# Minibinder substitutions against a Bacteroidota nucleotidyl transferase domain protein

The target was a polymerase nucleotidyl transferase domain-containing protein from Bacteroidota.

Target sequence: MKKNREIVLNAIRSTLSQIAPAGTKVVLFGSRARGDARDDSDWDILIILDKTKLEADDYDNISYPLRELGWKLKECINPVMYTLKDWMKYSFSPFYHNVTNEGIILL

Starting binder sequence: PNNLTPKQRAFLAFIVRMGIALAQRIIARKDEELRDEAQEILEIAIEMSEKYGFPRLKKAAEEARVKLNQ

Folding the sequences together gives this model.
Amino acid sequence: MKKNREIVLNAIRSTLSQIAPAGTKVVLFGSRARGDARDDSDWDILIILDKTKLEADDYDNISYPLRELGWKLKECINPVMYTLKDWMKYSFSPFYHNVTNEGIILL
Amino acid sequence: PNNLTPKQRAFLAFIVRMGIALAQRIIARKDEELRDEAQEILEIAIEMSEKYGFPRLKKAAEEARVKLNQ
């Protein structure tokens, strides 16, 4: 179980390094970041794209390959995707504060 | 959240810096379609810099805002 954490994180890093646009930031949050995850807990992955607007292809090019990786690893990988502009707009929200406090930068 | 760890402060500063850089690229390309987006990013960068204490980033964002509005 503990060995699987680093295997899963390294797979996520490798996949995103290949498919994410330059300047993309990736943060693990939620129970997997806090250290209180169950074996069946989701892998909550925040993806911040270095642009102002999401495009239709962003989900197909980034979120879907991550979900597919999860299926291959028999893990539930839950991507949450924002542009840099939208993420900055949420800087005063409870969600933003939670990620800032508990998040682990993957890329 | 009035006491940030050094790591949290570095992450917030990085986000602000990246936002300013994005706005600066929009300004440099004279991308009129994204002018309003660049303005909004710079206003948020200024607000974050004031809230979290990044005076050099605040100045950089203010200077970019002046260029955007010329």

All structures and outcomes below were computed predictions, with nothing measured at the bench.

## Step 1: Glu37Asp

Binder Glu37, in helix 2, lay against target Thr52 and formed salt bridges with Lys53 and Lys85. According to the prediction, the Glu37Asp variant bound better than the starting design. Aspartate kept both bridges and added a hydrogen bond to Thr52, probably because the shorter side chain placed its carboxylate more favorably. This variant became the reference, the best design so far and the basis for further substitutions.

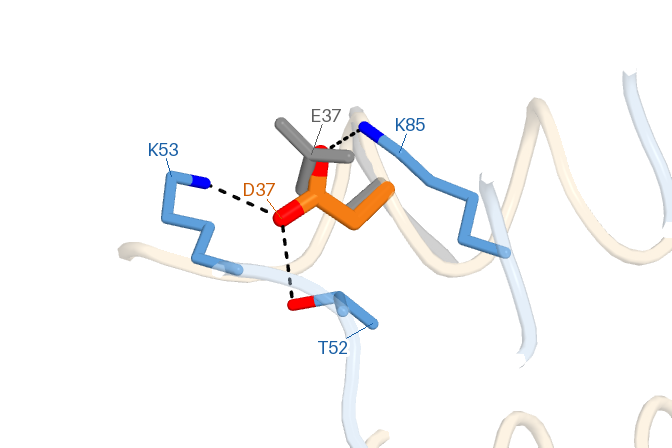
Glu37Asp with target Thr52, Lys53 and Lys85, showing the old side chain in gray, the new in orange and target residues in blue. Here and below, any dashes link polar atoms that lie close in one sampled model; the text counts only contacts that most of the models share.

## Step 2: Arg25Glu

Binder Arg25, in helix 1, formed a salt bridge with target Asp50. Arg25Glu was predicted to weaken binding greatly and was dropped. Glutamate found no lasting partner on the target. An acid cannot pair with Asp50 as arginine does, and this particular reference apparently depended on that pairing.

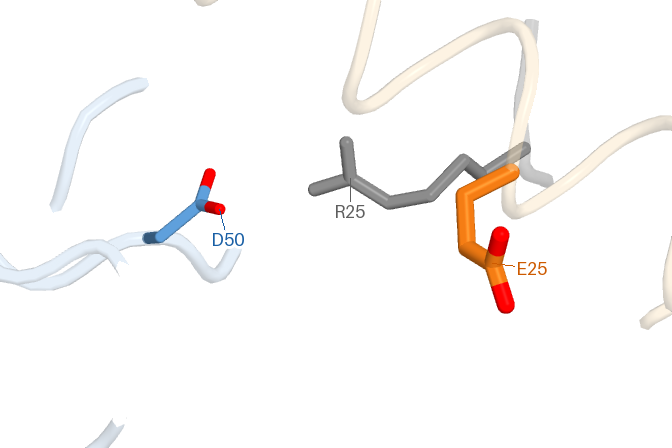
Arg25Glu with target Asp50.

## Step 3: Arg25His

The same binder arginine, paired with target Asp50, was changed to histidine. Against the reference, Arg25His lost heavily on predicted affinity and was set aside. Histidine made no persistent target contact, probably being too short and too rarely charged to maintain the bridge.

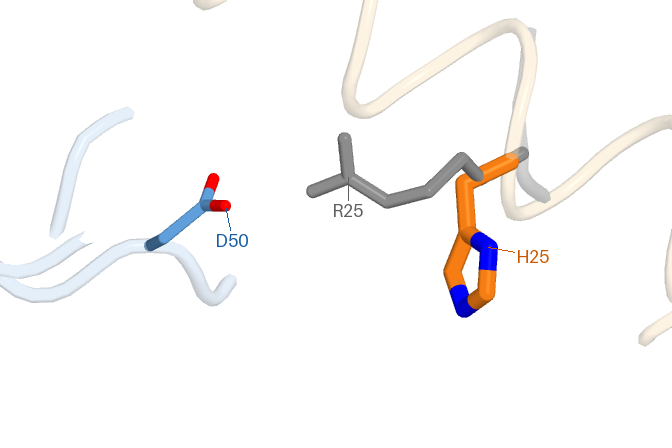
Arg25His with target Asp50.

## Step 4: Leu22His

Binder Leu22, in helix 1, rested against target Lys51, Thr52 and Leu84. Leu22His sharply reduced computed affinity and was not kept. Histidine still touched Lys51 and Leu84 and hydrogen-bonded to target Asp50. However, binder Asp37 lost its hydrogen bond to target Thr52 and its bridge to Lys53, while binder Glu40 lost its bridge to target Lys85. Fitting the polar ring may have unsettled these neighboring interactions.

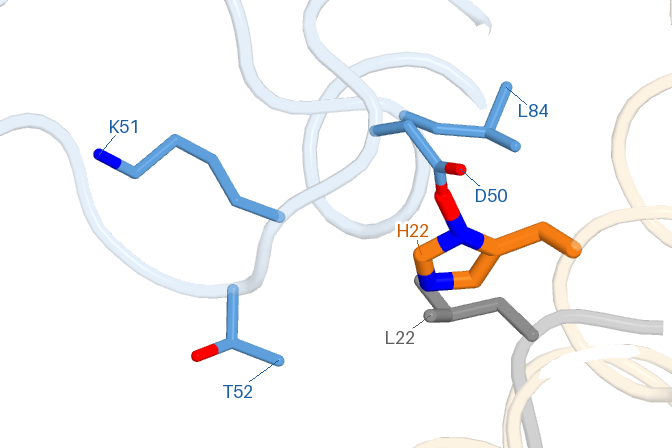
Leu22His with target Asp50, Lys51, Thr52 and Leu84.

## Step 5: Phe14Leu

Binder Phe14, in helix 1, leaned on target Lys25. Relative to the reference, Phe14Leu was predicted to favor complex formation, and it was carried forward. Leucine touched the same lysine, so the contacts did not explain the gain. The smaller side chain may have fitted more easily along the lysine's hydrocarbon stem.

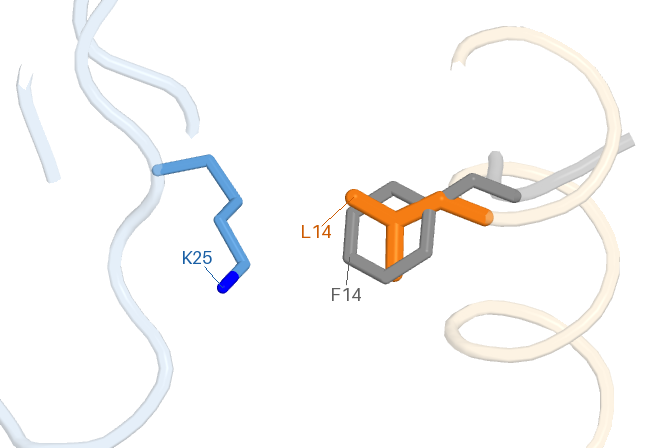
Phe14Leu with target Lys25.

## Step 6: Leu14Lys

The binder's new Leu14, lying against target Lys25, was changed to lysine. The binder bearing Leu14Lys was expected to stick less well than the reference, so leucine stayed. The contact survived, but it now brought two positive charges close together, making repulsion the likely cost.

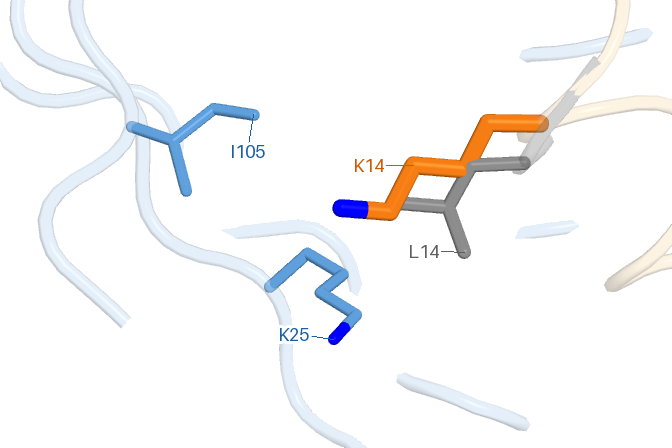
Leu14Lys with target Lys25 and Ile105.

## Step 7: Leu12Asn

Binder Leu12, in helix 1, touched target Tyr96 and Thr100. In the prediction, the Leu12Asn variant bound better than the reference and replaced it. Asparagine remained against Tyr96 and formed a hydrogen bond with it, suggesting that this partly polar side chain suited a polar partner. Nearby, binder Lys7 gained a hydrogen bond to the backbone of target Gly103, while binder Gln8 lost one to target Asn101. That rearrangement may also have contributed.

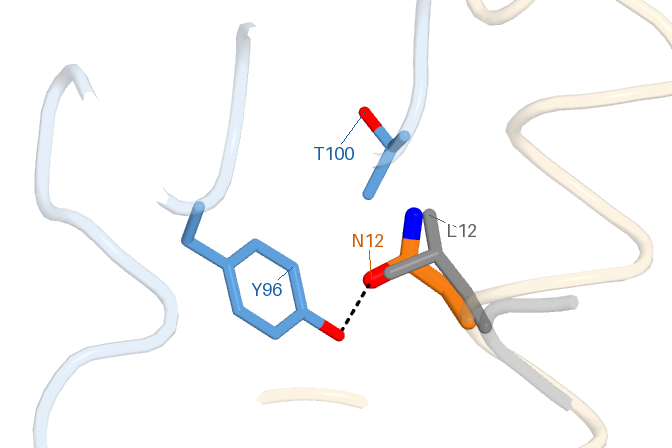
Leu12Asn with target Tyr96 and Thr100.

## Step 8: Gln39Arg

Binder Gln39, in helix 2, had no regular contact with the target. Gln39Arg was predicted to leave binding about unchanged and was not adopted. Arginine did not engage the target either, so the added charge probably lay too far away to matter.

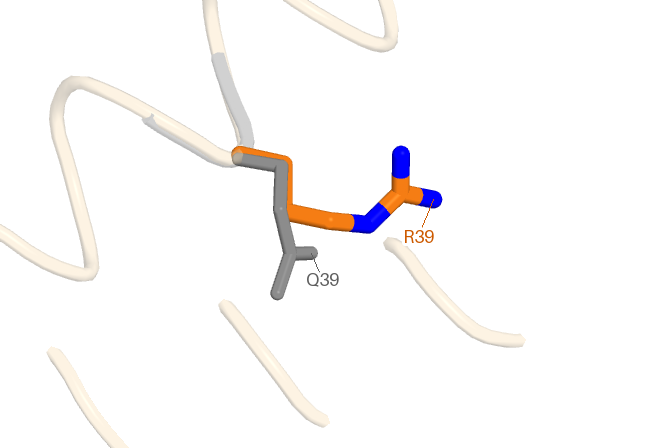
Gln39Arg, with no target residue near enough to be drawn.

## Step 9: Glu47Leu

Binder Glu47, in helix 2, only grazed target Phe92. Glu47Leu roughly tied with the reference on computed affinity, and glutamate stayed. Leucine did not settle against the aromatic ring, which may be why the extra hydrophobicity brought no benefit.

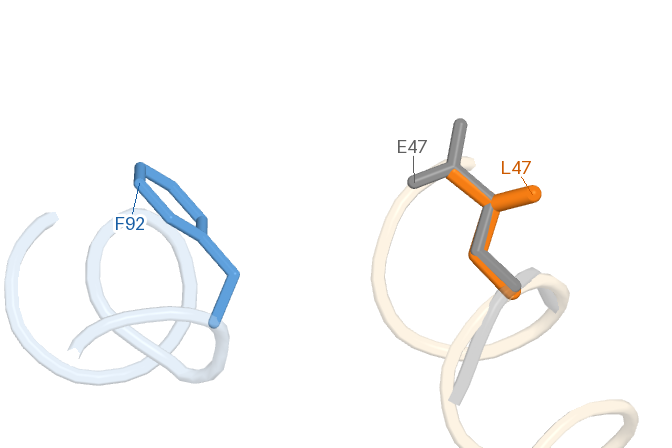
Glu47Leu with target Phe92.

## Step 10: Gly19Ile

Binder Gly19, in helix 1, made marginal contact with target Leu84 and Met88. Gly19Ile reduced predicted affinity and was discarded. Isoleucine pressed against both residues, and target Met88 gained contact with binder Met48 while losing it with binder Ile41. The branched side chain probably crowded a spot where glycine had allowed a close fit.

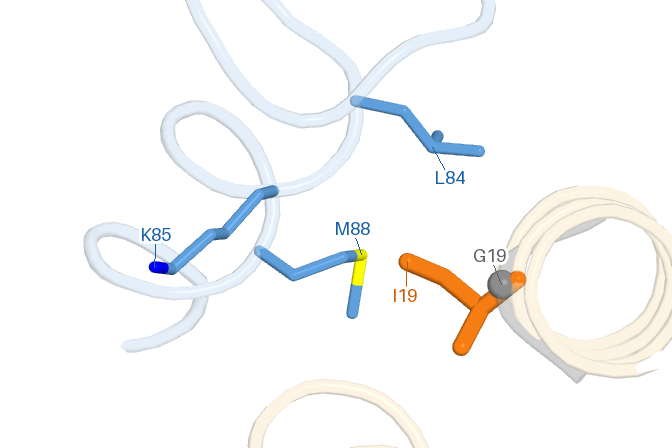
Gly19Ile with target Leu84, Lys85 and Met88.

## Step 11: Met48Gln

Binder Met48, in helix 2, sat against target Ser91. Met48Gln seemed to leave modelled complex formation essentially unaffected, and the reference stood. Glutamine replaced the packing with a hydrogen bond to Ser91, apparently an even trade.

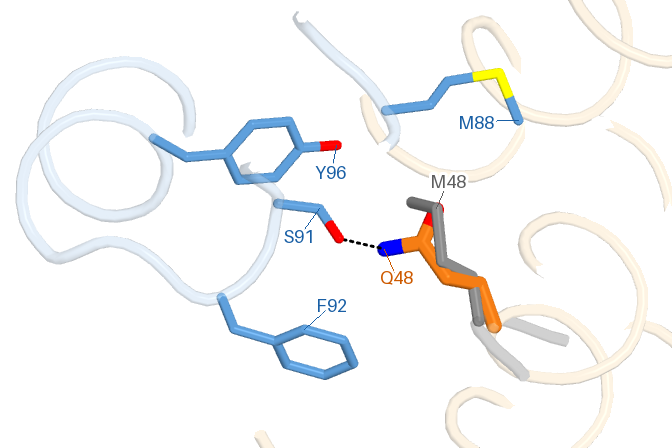
Met48Gln with target Met88, Ser91, Phe92 and Tyr96.

## Step 12: Leu22Glu

In this reference, binder Leu22 touched target Lys51 and Leu84. The binder bearing Leu22Glu was predicted to hold the target less well and was dropped. Glutamate kept the Lys51 contact and hydrogen-bonded to target Thr52, but it left Leu84 and sat near the target's negative Asp50. Binder Asp37 lost its own hydrogen bond to Thr52, and binder Met18 came against Asp50. Repulsion and lost hydrophobic packing likely outweighed the new contacts.

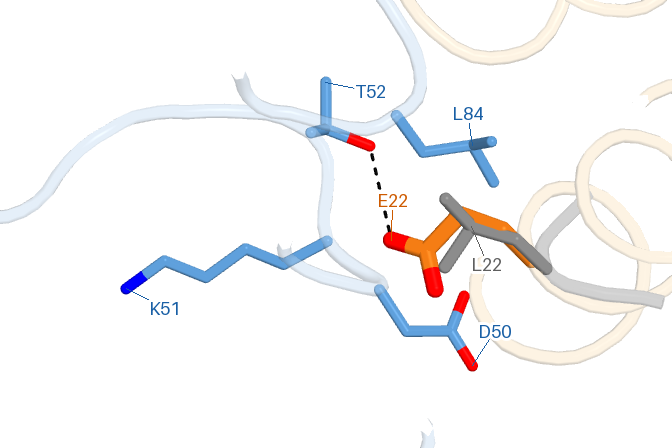
Leu22Glu with target Asp50, Lys51, Thr52 and Leu84.

## Step 13: Glu47Asp

Binder Glu47, which just brushed target Phe92, was shortened to aspartate. According to the prediction, the Glu47Asp variant bound much like the reference, which was retained. Aspartate had no consistent target contact. Together with Glu47Leu, this suggested that the position contributed little.

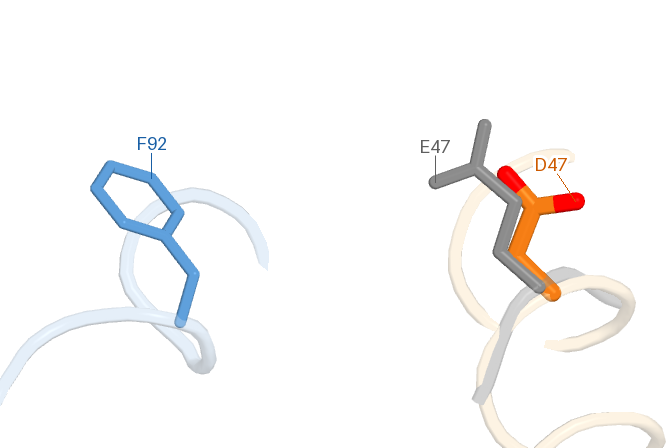
Glu47Asp with target Phe92.

## Step 14: Leu14Ile

Binder Leu14, resting on target Lys25, was exchanged for its isomer. Leu14Ile was expected to leave binding about the same and was not carried forward. Isoleucine only skimmed target Lys25 and Ile105. A medium-sized aliphatic side chain therefore seemed to matter more here than the exact packing.

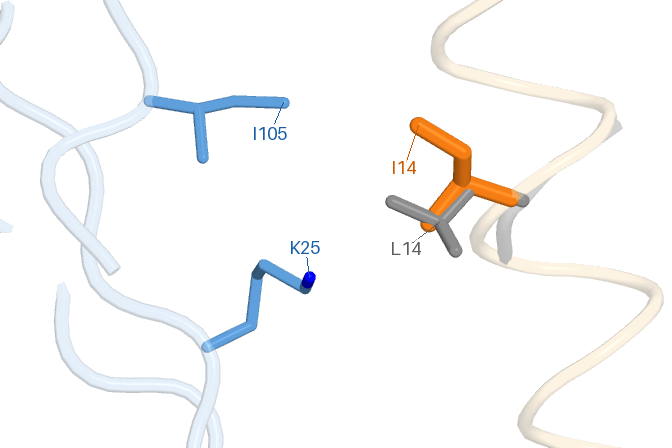
Leu14Ile with target Lys25 and Ile105.

## Step 15: Ile44Tyr

Binder Ile44, in helix 2, lay across target Met88 and Lys89. Ile44Tyr came out about level with the reference on predicted affinity, so isoleucine remained. Tyrosine kept both contacts, and binder Met48 gained one with Met88. The site was probably open enough to accept a ring without rewarding it.

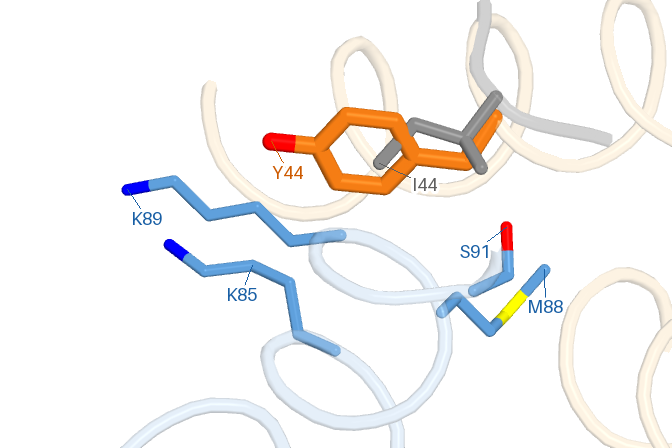
Ile44Tyr with target Lys85, Met88, Lys89 and Ser91.

## Step 16: Arg25Glu

Binder Arg25 still bridged to target Asp50 when the charge reversal was repeated, now in a reference that had acquired Leu12Asn/Phe14Leu. Arg25Glu was roughly neutral for computed affinity, and arginine stayed. Glutamate again made no lasting target contact, so its contacts did not explain the contrast with the large loss in step 2. The intervening substitutions may have made the interface less dependent on this bridge.

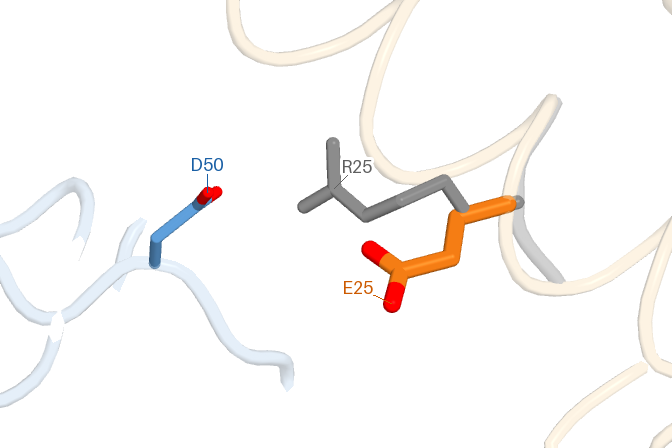
Arg25Glu with target Asp50.

## Step 17: Ile44Thr

Binder Ile44, against target Met88 and Lys89, was changed to the smaller, more polar threonine. Ile44Thr appeared to have little effect on predicted complex formation, and the reference was kept. Threonine retained Met88 but lost Lys89, while binder Glu47 settled against target Phe92, perhaps offsetting the loss.

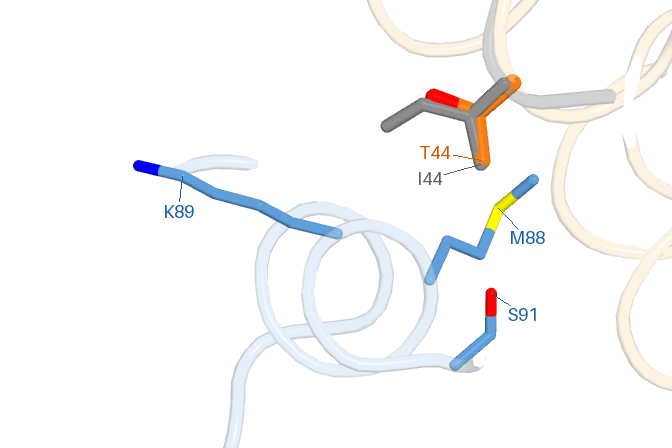
Ile44Thr with target Met88, Lys89 and Ser91.

## The final design and what the target favors

The best design of the series was Leu12Asn/Phe14Leu/Glu37Asp. It was predicted to bind far better than the start, with a confidently modelled interface.

Final binder sequence: PNNLTPKQRAFNALIVRMGIALAQRIIARKDEELRDDAQEILEIAIEMSEKYGFPRLKKAAEEARVKLNQ

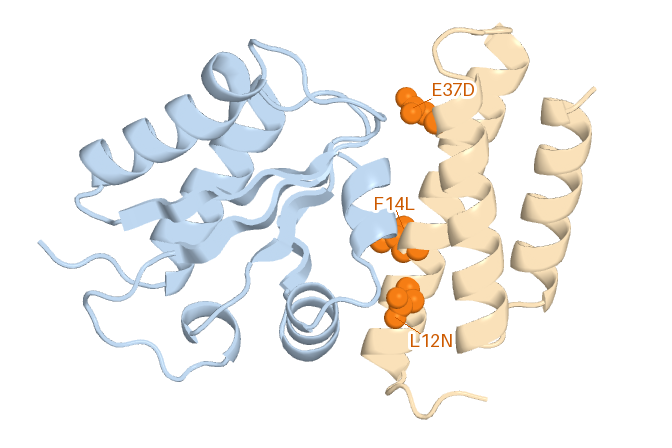
The final complex, with the target in pale blue, the binder in pale orange and the Leu12Asn/Phe14Leu/Glu37Asp side chains as orange spheres.

The predictions favored a hydrophobic center with polar contacts around it. Binder Phe11, Ile15, Met18 and Ile41 together covered target Val27, Leu84, Trp87, Met88 and Val99. They were never substituted, so their importance was inferred from contacts alone.

Around that center, the preferred binder had a short acid at position 37 for target Thr52, Lys53 and Lys85, and an asparagine at 12 to hydrogen-bond with target Tyr96. Leucine or isoleucine suited position 14, beside target Lys25. Leucine at 22 and glycine at 19 did best near target Leu84. Arginine at 25, paired with target Asp50, was the safer choice, although the need for it depended on the rest of the binder. Positions 39, 44, 47 and 48 accepted the substitutions tried without clear gain or loss.

The predictions argued against a positive charge or a phenyl ring at binder position 14, branched bulk at 19, and histidine or glutamate at 22. Both replacements at 22 made a new hydrogen bond yet lowered predicted affinity, so a new contact had to be weighed against those it displaced.